Mutations in a nanobody designed against a glycosyltransferase family 2 protein

The target was a glycosyltransferase family 2 protein from an uncultured Oscillibacter sp., possibly a single domain of it.

Target sequence: MISVIMLTYNRERLVSRAIESILNQTYRDFEFLIVDNGSTDKSGKIADTYAKQDARIRVIHRERGNIGAGRNTGLDAARGAYITFLDDDDWVEPDFLAFLWKMLEGSGADISICGTLGTIL

Starting nanobody (VHH), numbered sequentially rather than by an antibody scheme: DVQLVESGGGVVQPGGSLRLSCVASGYTSSINSYGWYRQAPGKEREKVAHIFSLGSTAYADSAKGRFTISRDESKNTVYLQMNSLRPEDTAAYYCRAVAPLRGASYWGQGTLVTVSS

Computed backbone of the complex, before any changes:
Amino acid sequence: MISVIMLTYNRERLVSRAIESILNQTYRDFEFLIVDNGSTDKSGKIADTYAKQDARIRVIHRERGNIGAGRNTGLDAARGAYITFLDDDDWVEPDFLAFLWKMLEGSGADISICGTLGTIL
Amino acid sequence: DVQLVESGGGVVQPGGSLRLSCVASGYTSSINSYGWYRQAPGKEREKVAHIFSLGSTAYADSAKGRFTISRDESKNTVYLQMNSLRPEDTAAYYCRAVAPLRGASYWGQGTLVTVSS
């Protein structure tokens, strides 16, 4: 199982695209942790709406903090064998998690940072 | 078990418009989303646009403001409206259907778009 962690803050115009790109994945064995970092716009409500439609989505609302604190909230809640992050203003190809799973099985790594980060490669 | 047929390609002058269509058949109830991709000669296939099941859309930077993806669920059809076409848009255009519950995606055979004066 892969844990996908997305920190969101005041991204109401783009967060739906990010969320739907994860729901569109051909690799099905994932959880999606959305950490709402104290949004003042509709970002948190949008995330909650998606969580009602798909049980793999978990939304955690927290007071605004730095990016590291928000990501640690997601990491503490994560239950997957592998972890990846997604920015709330990005989106991923339908085979993104399938490719990541294949790469991680070959490497033996426990943590991967993908999407716009690309640092695991 | 899902088949995709693209149409609407052709030869057009710079600044012109084309509308591509992709008709899905077979087990279409499994399809969650559609995308358009393109491949120019000697280049890798690249994404152009994507439409998700709940209506969100995504575009490549090269397509933003010029191309619009849409779908007609009653006809199992996805469209790409291409406006303000440039020679750099010359490519084979491919439709992709994504069926996440089946762990699969499907490709059409493509339709050729040529933008030249």

All structures and outcomes described here are model predictions, and none was measured in the laboratory.

The first trial made the mutation Ser33Gly in CDR1. The starting design could not be placed reliably on the target, so Ser33 had no assignable contacts. The variant was predicted to bind worse. Its placement was also uncertain, leaving the cause unclear, and the starting design remained the incumbent, or best design so far.

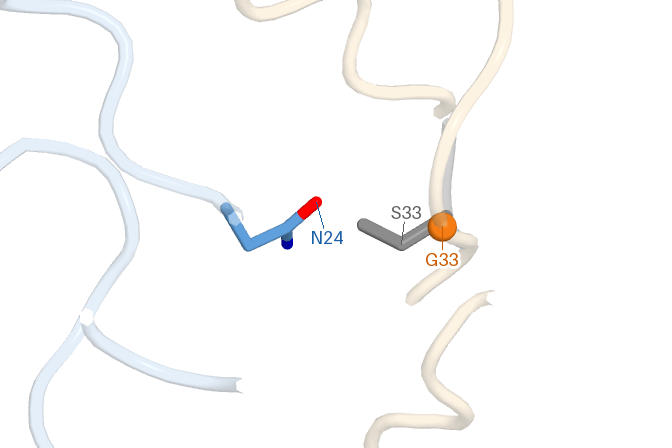
Ser33Gly near target Asn24, with the old side chain in gray, the new one in orange and target residues in blue. The close-ups each come from a single predicted structure, whose polar contacts are dashed; the text goes by what most predictions agree on, which may be fewer bonds.

Trial 2 introduced Phe52Met in CDR2, where the contacts of the original residue were likewise unknown. The modelled interaction got weaker, and the mutation was dropped. No dependable binding mode emerged to explain this, although methionine lacks the rigid, flat surface of an aromatic ring.

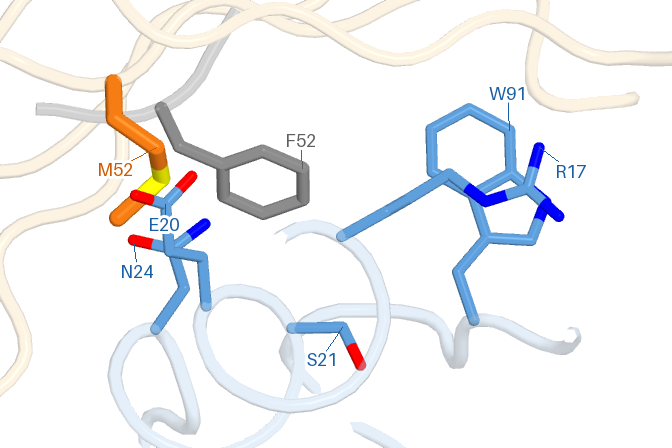
Phe52Met with target Arg17, Glu20, Ser21, Asn24 and Trp91.

In trial 3, Gly103Glu added an acidic side chain to CDR3, at a position with no established partner. This variant was more likely to bind, by the model, and became the incumbent. The nanobody now took up a defined position, with Glu103 grazing target Thr26 and Arg28. A negative charge near the arginine may have helped, though no salt bridge was seen.

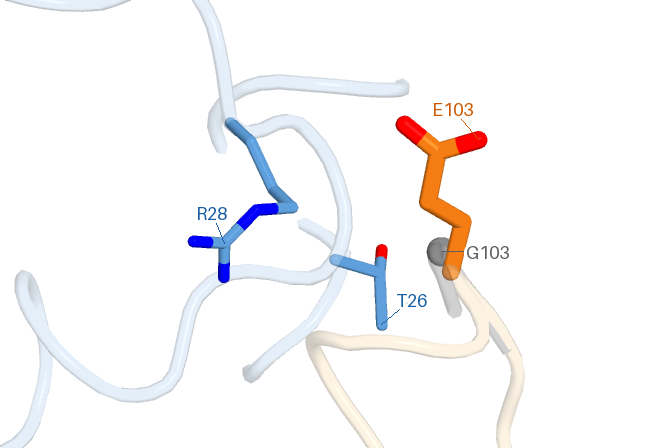
Gly103Glu with target Thr26 and Arg28.

Trial 4 tested Ser105Asp, also in CDR3, where the serine made no persistent contact with the target. The mutation was predicted to weaken binding greatly and was discarded. The model could no longer place the nanobody reliably. The contacts did not explain this, and an indirect effect on the shape of the loop was one possibility.

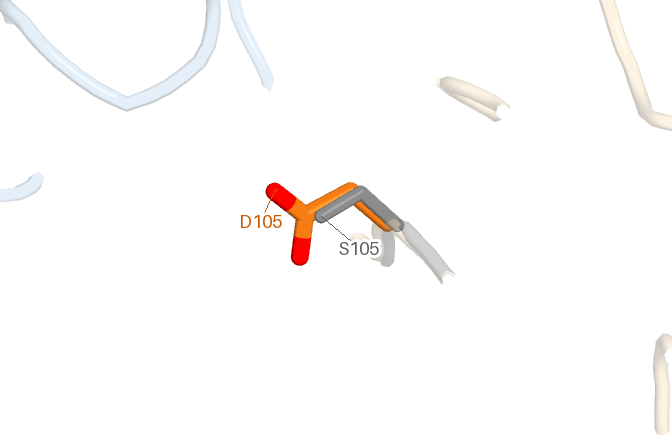
Ser105Asp, with no target residue near enough to be drawn.

Trial 5 made Ala58Tyr in CDR2, replacing a methyl group that lay against target Arg17 and Trp91. The variant was predicted to bind much worse and was not kept. It had no well-defined binding mode, plausibly because a spot that suited alanine could not accommodate a large, polar-tipped ring.

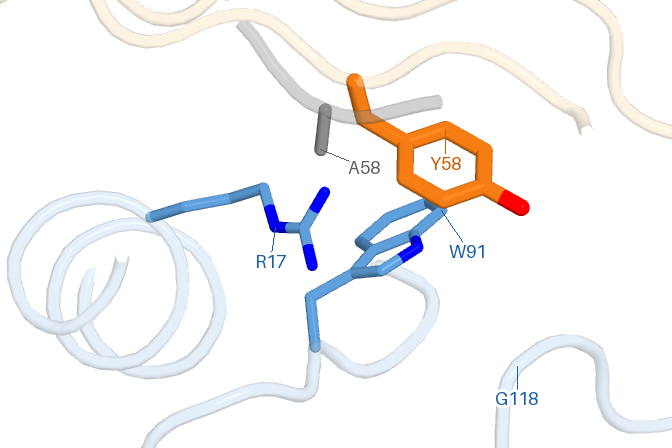
Ala58Tyr with target Arg17, Trp91 and Gly118.

Pro100Ala, in trial 6, changed a CDR3 proline that rested on target Asn24. By the model, this variant was less likely to bind, so the proline stayed. Ala100 only brushed target Asn24, Gln25, Thr26 and Arg28, and nanobody Val98 also lost its packing against Asn24. The proline ring probably both supplied contact surface and held the loop in shape.

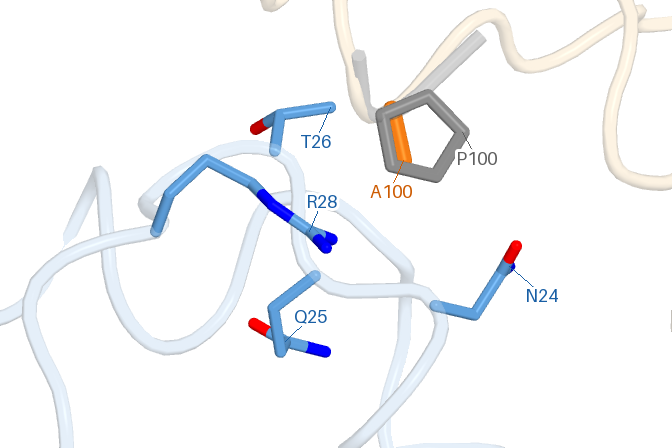
Pro100Ala with target Asn24, Gln25, Thr26 and Arg28.

Trial 7 introduced Ser56Thr in CDR2. The serine lay against target Arg17 and hydrogen-bonded to Glu20. The modelled interaction got much stronger, and the variant became the incumbent. Thr56 kept both contacts and also packed against target Ser16, while the backbone of nanobody Tyr59 gained a hydrogen bond to target Trp91. In exchange, nanobody Tyr37 lost a hydrogen bond to target Glu93, and nanobody Leu54 lost its backbone hydrogen bond to target Glu20 and its packing on target Tyr50. The added methyl group probably improved the fit against the target helix while preserving the useful hydroxyl.

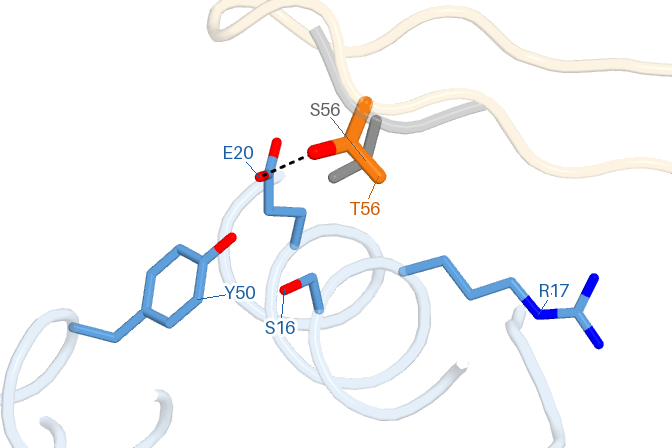
Ser56Thr with target Ser16, Arg17, Glu20 and Tyr50.

Trial 8 combined Thr57Gly and Tyr59Gly in CDR2. Thr57 had only slight contact with target Arg17, and Tyr59 bonded to target Trp91 through its backbone. The pair was predicted to weaken binding sharply and was dropped. No reliable placement remained. Two glycines may have made this segment too flexible, but their separate effects were unknown.

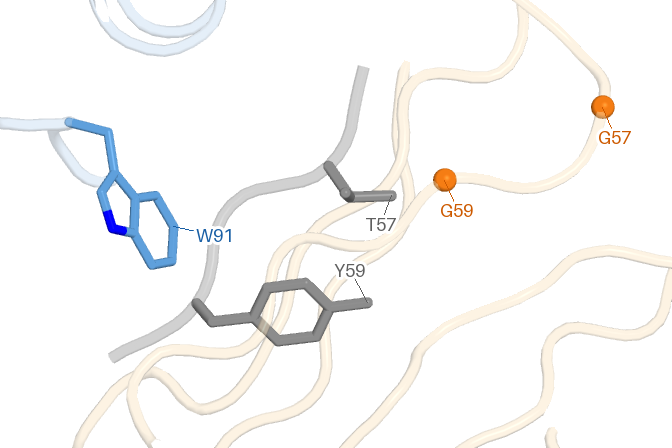
Thr57Gly and Tyr59Gly, laid onto the earlier design's pose, with target Trp91.

Trial 9 paired Tyr59Asp with Glu103Tyr. In the incumbent, Tyr59 made its backbone hydrogen bond to target Trp91, and Glu103 by then lay against target Arg28. The variant was far less likely to bind, by the model, and was set aside. Yet Asp59 kept the backbone bond and added a salt bridge to target Arg17, and Tyr103 still packed against Arg28. The contacts therefore did not account for the result. Losing the charge at position 103 or the ring at position 59 may have outweighed the new salt bridge.

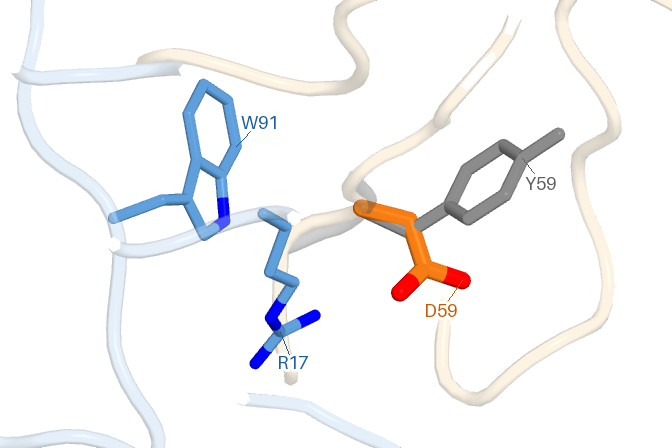
Tyr59Asp with target Arg17 and Trp91.

Trial 10 made Thr56His and Tyr59Trp together. Thr56 packed against target Ser16 and Arg17 and hydrogen-bonded to Glu20, while Tyr59 made its backbone bond to Trp91. Predicted binding was worse, and neither mutation was carried forward. His56 retained the Ser16 contact and the Glu20 hydrogen bond but leaned on Glu20 instead of Arg17, and Trp59 kept the backbone bond. Histidine may have fitted the helix less well, although the tryptophan could equally have been responsible.

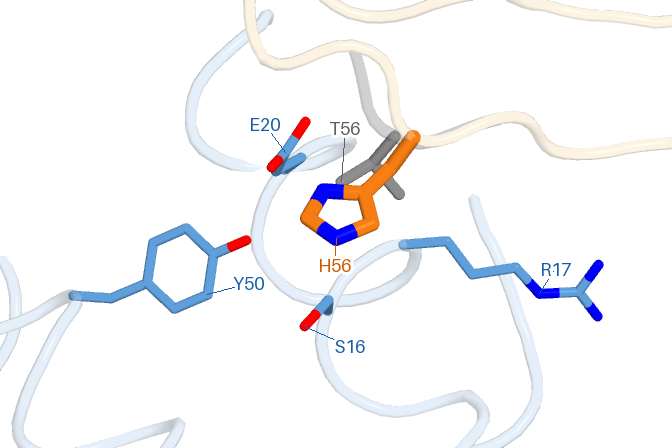
Thr56His with target Ser16, Arg17, Glu20 and Tyr50.

In trial 11, Thr56Gly removed the side chain that touched target Ser16, Arg17 and Glu20. The modelled interaction got much weaker, and threonine was retained. The variant had no settled position on the target. Serine, threonine and histidine had all hydrogen-bonded to Glu20, which a residue without a side chain cannot do in the same way, suggesting that this bond helped to anchor CDR2.

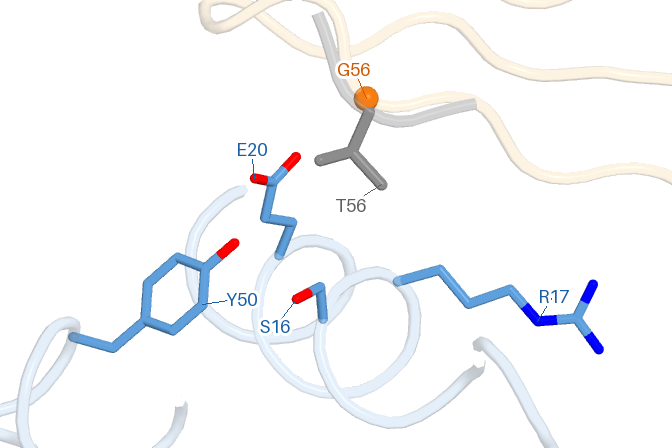
Thr56Gly with target Ser16, Arg17, Glu20 and Tyr50.

Trial 12 combined Phe52Leu in CDR2 with Val98Pro in CDR3. Phe52 covered target Glu20, Ser21 and Asn24, and Val98 lay against target Asn24 and Pro94. The variant was predicted to bind far worse and was discarded. Its binding mode was uncertain. Leucine offers less surface than phenylalanine, and proline may have distorted CDR3, but the trial could not separate the two.

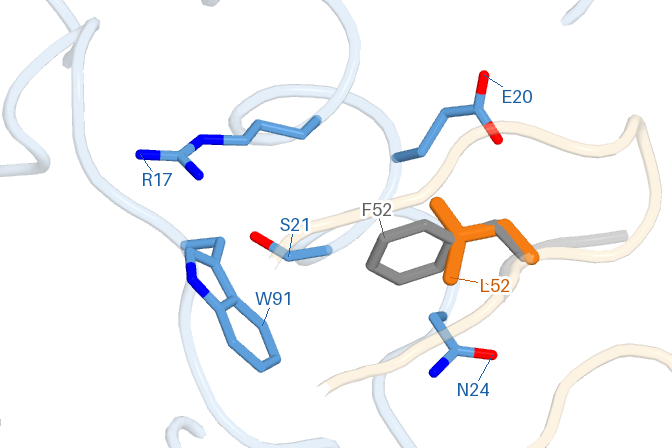
Phe52Leu, laid onto the earlier design's pose, with target Arg17, Glu20, Ser21, Asn24 and Trp91.

Trial 13 tested Glu103Ile, replacing the glutamate that rested against target Arg28. This was predicted to weaken binding substantially, and the incumbent stood. The model no longer found a dependable placement. Glycine, isoleucine and tyrosine, the last alongside another mutation, had all fared worse than glutamate, consistent with a preference for negative charge beside Arg28.

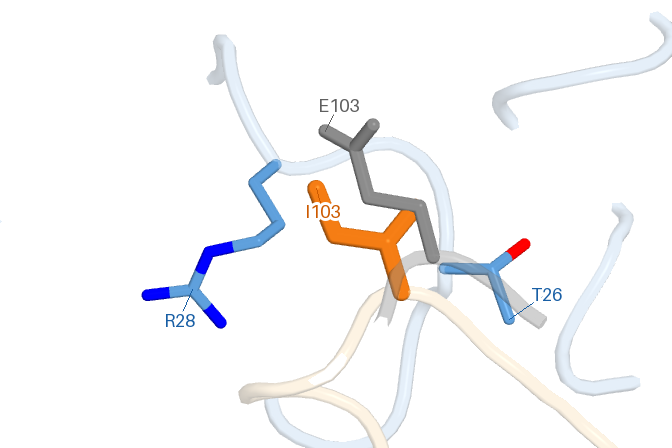
Glu103Ile with target Thr26 and Arg28.

Trial 14 made Asn32Asp in CDR1 and Ser53Ile in CDR2. Asn32 had no lasting contact with the target, and Ser53 only grazed target Glu20. The variant was predicted to bind better and became the incumbent. Neither new residue touched the target consistently, so the contacts offered no explanation. The gain may have come through loop conformation, and could not be assigned to either mutation alone.

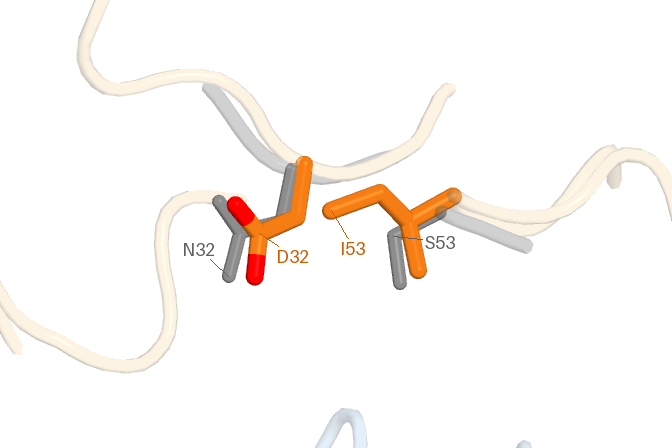
Asn32Asp and Ser53Ile, with no target residue near enough to be drawn.

Trial 15 paired Ala58Leu with Tyr59Asp. Ala58 sat against target Arg17 and Trp91, and the backbone of Tyr59 bonded to Trp91. The modelled interaction got far weaker, and both mutations were dropped. The nanobody could not be positioned reliably. Leucine may have crowded the site, but Asp59 had also been part of the poorer variant in trial 9 and may have contributed.

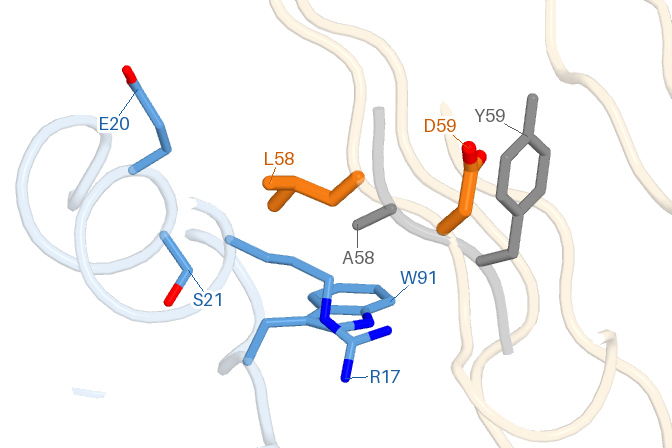
Ala58Leu and Tyr59Asp with target Arg17, Glu20, Ser21 and Trp91.

Trial 16 introduced Ala58Ser, adding a hydroxyl to the side chain that lay against target Arg17 and Trp91. By the model, the variant was much less likely to bind, and alanine was kept. Again no defined binding mode remained. Because serine is small, bulk alone could not explain the results at this position, which appeared to need a side chain that was both small and nonpolar.

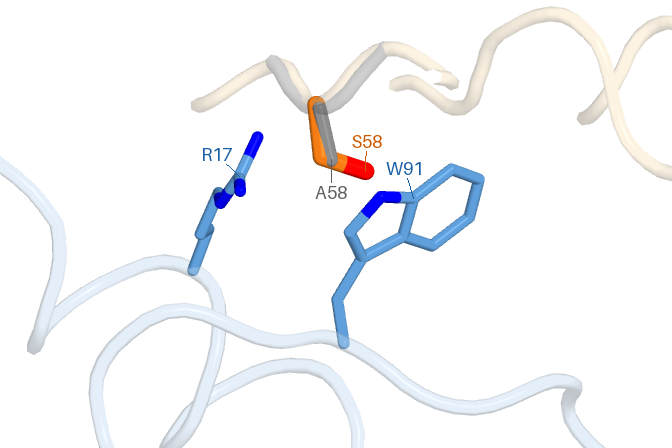
Ala58Ser, laid onto the earlier design's pose, with target Arg17 and Trp91.

The best design overall was that of trial 14, carrying Asn32Asp, Ser53Ile, Ser56Thr and Gly103Glu. It was predicted to bind far better than the starting design, and its interface was modelled with confidence.

Final sequence: DVQLVESGGGVVQPGGSLRLSCVASGYTSSIDSYGWYRQAPGKEREKVAHIFILGTTAYADSAKGRFTISRDESKNTVYLQMNSLRPEDTAAYYCRAVAPLREASYWGQGTLVTVSS

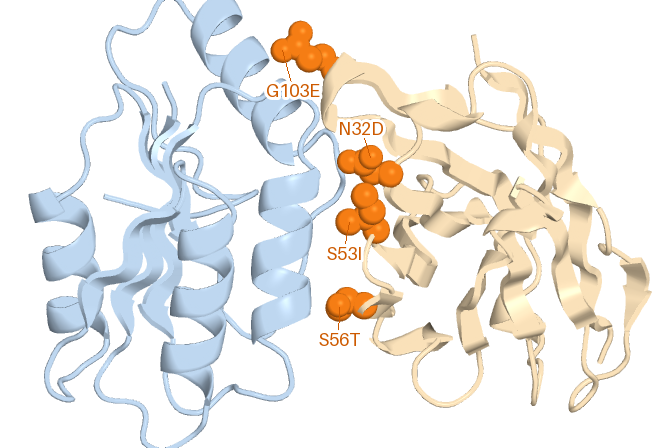
The final complex, with the target in pale blue, the nanobody in pale orange and the side chains that differ from the start as orange spheres.

Taken together, the predictions favored a binder that covered the target helix from Ser16 to Asn24 and the neighboring loop from Trp91 to Asp95. On the nanobody, they favored a compact hydrogen-bonding side chain at position 56, best threonine, facing target Glu20, and the small, nonpolar Ala58 against target Arg17 and Trp91. They also favored the aromatic Phe52 along the helix, the rigid Pro100 on target Asn24, and the acidic Glu103 beside target Arg28. Nanobody Val98 packed against target Asn24 and Pro94, and Tyr59 bonded to target Trp91 through its backbone, though neither was mutated alone.

Other contacts supported the final model. Nanobody Ser33 and His50 hydrogen-bonded to target Asn24, with His50 also resting on Trp91, and nanobody Arg96 formed salt bridges with target Glu93 and Asp95. From the framework, Tyr37 and Lys47 packed against target Glu93, and Lys47 bonded to the backbone of target Trp91. Of these nanobody residues, only Ser33 was varied. The predictions disfavored glycine at nanobody positions 33 and 56 or at 57 and 59 together, bulk or polarity at 58, loss of the ring at 52 or 100, an uncharged residue at 103, and aspartate at 105.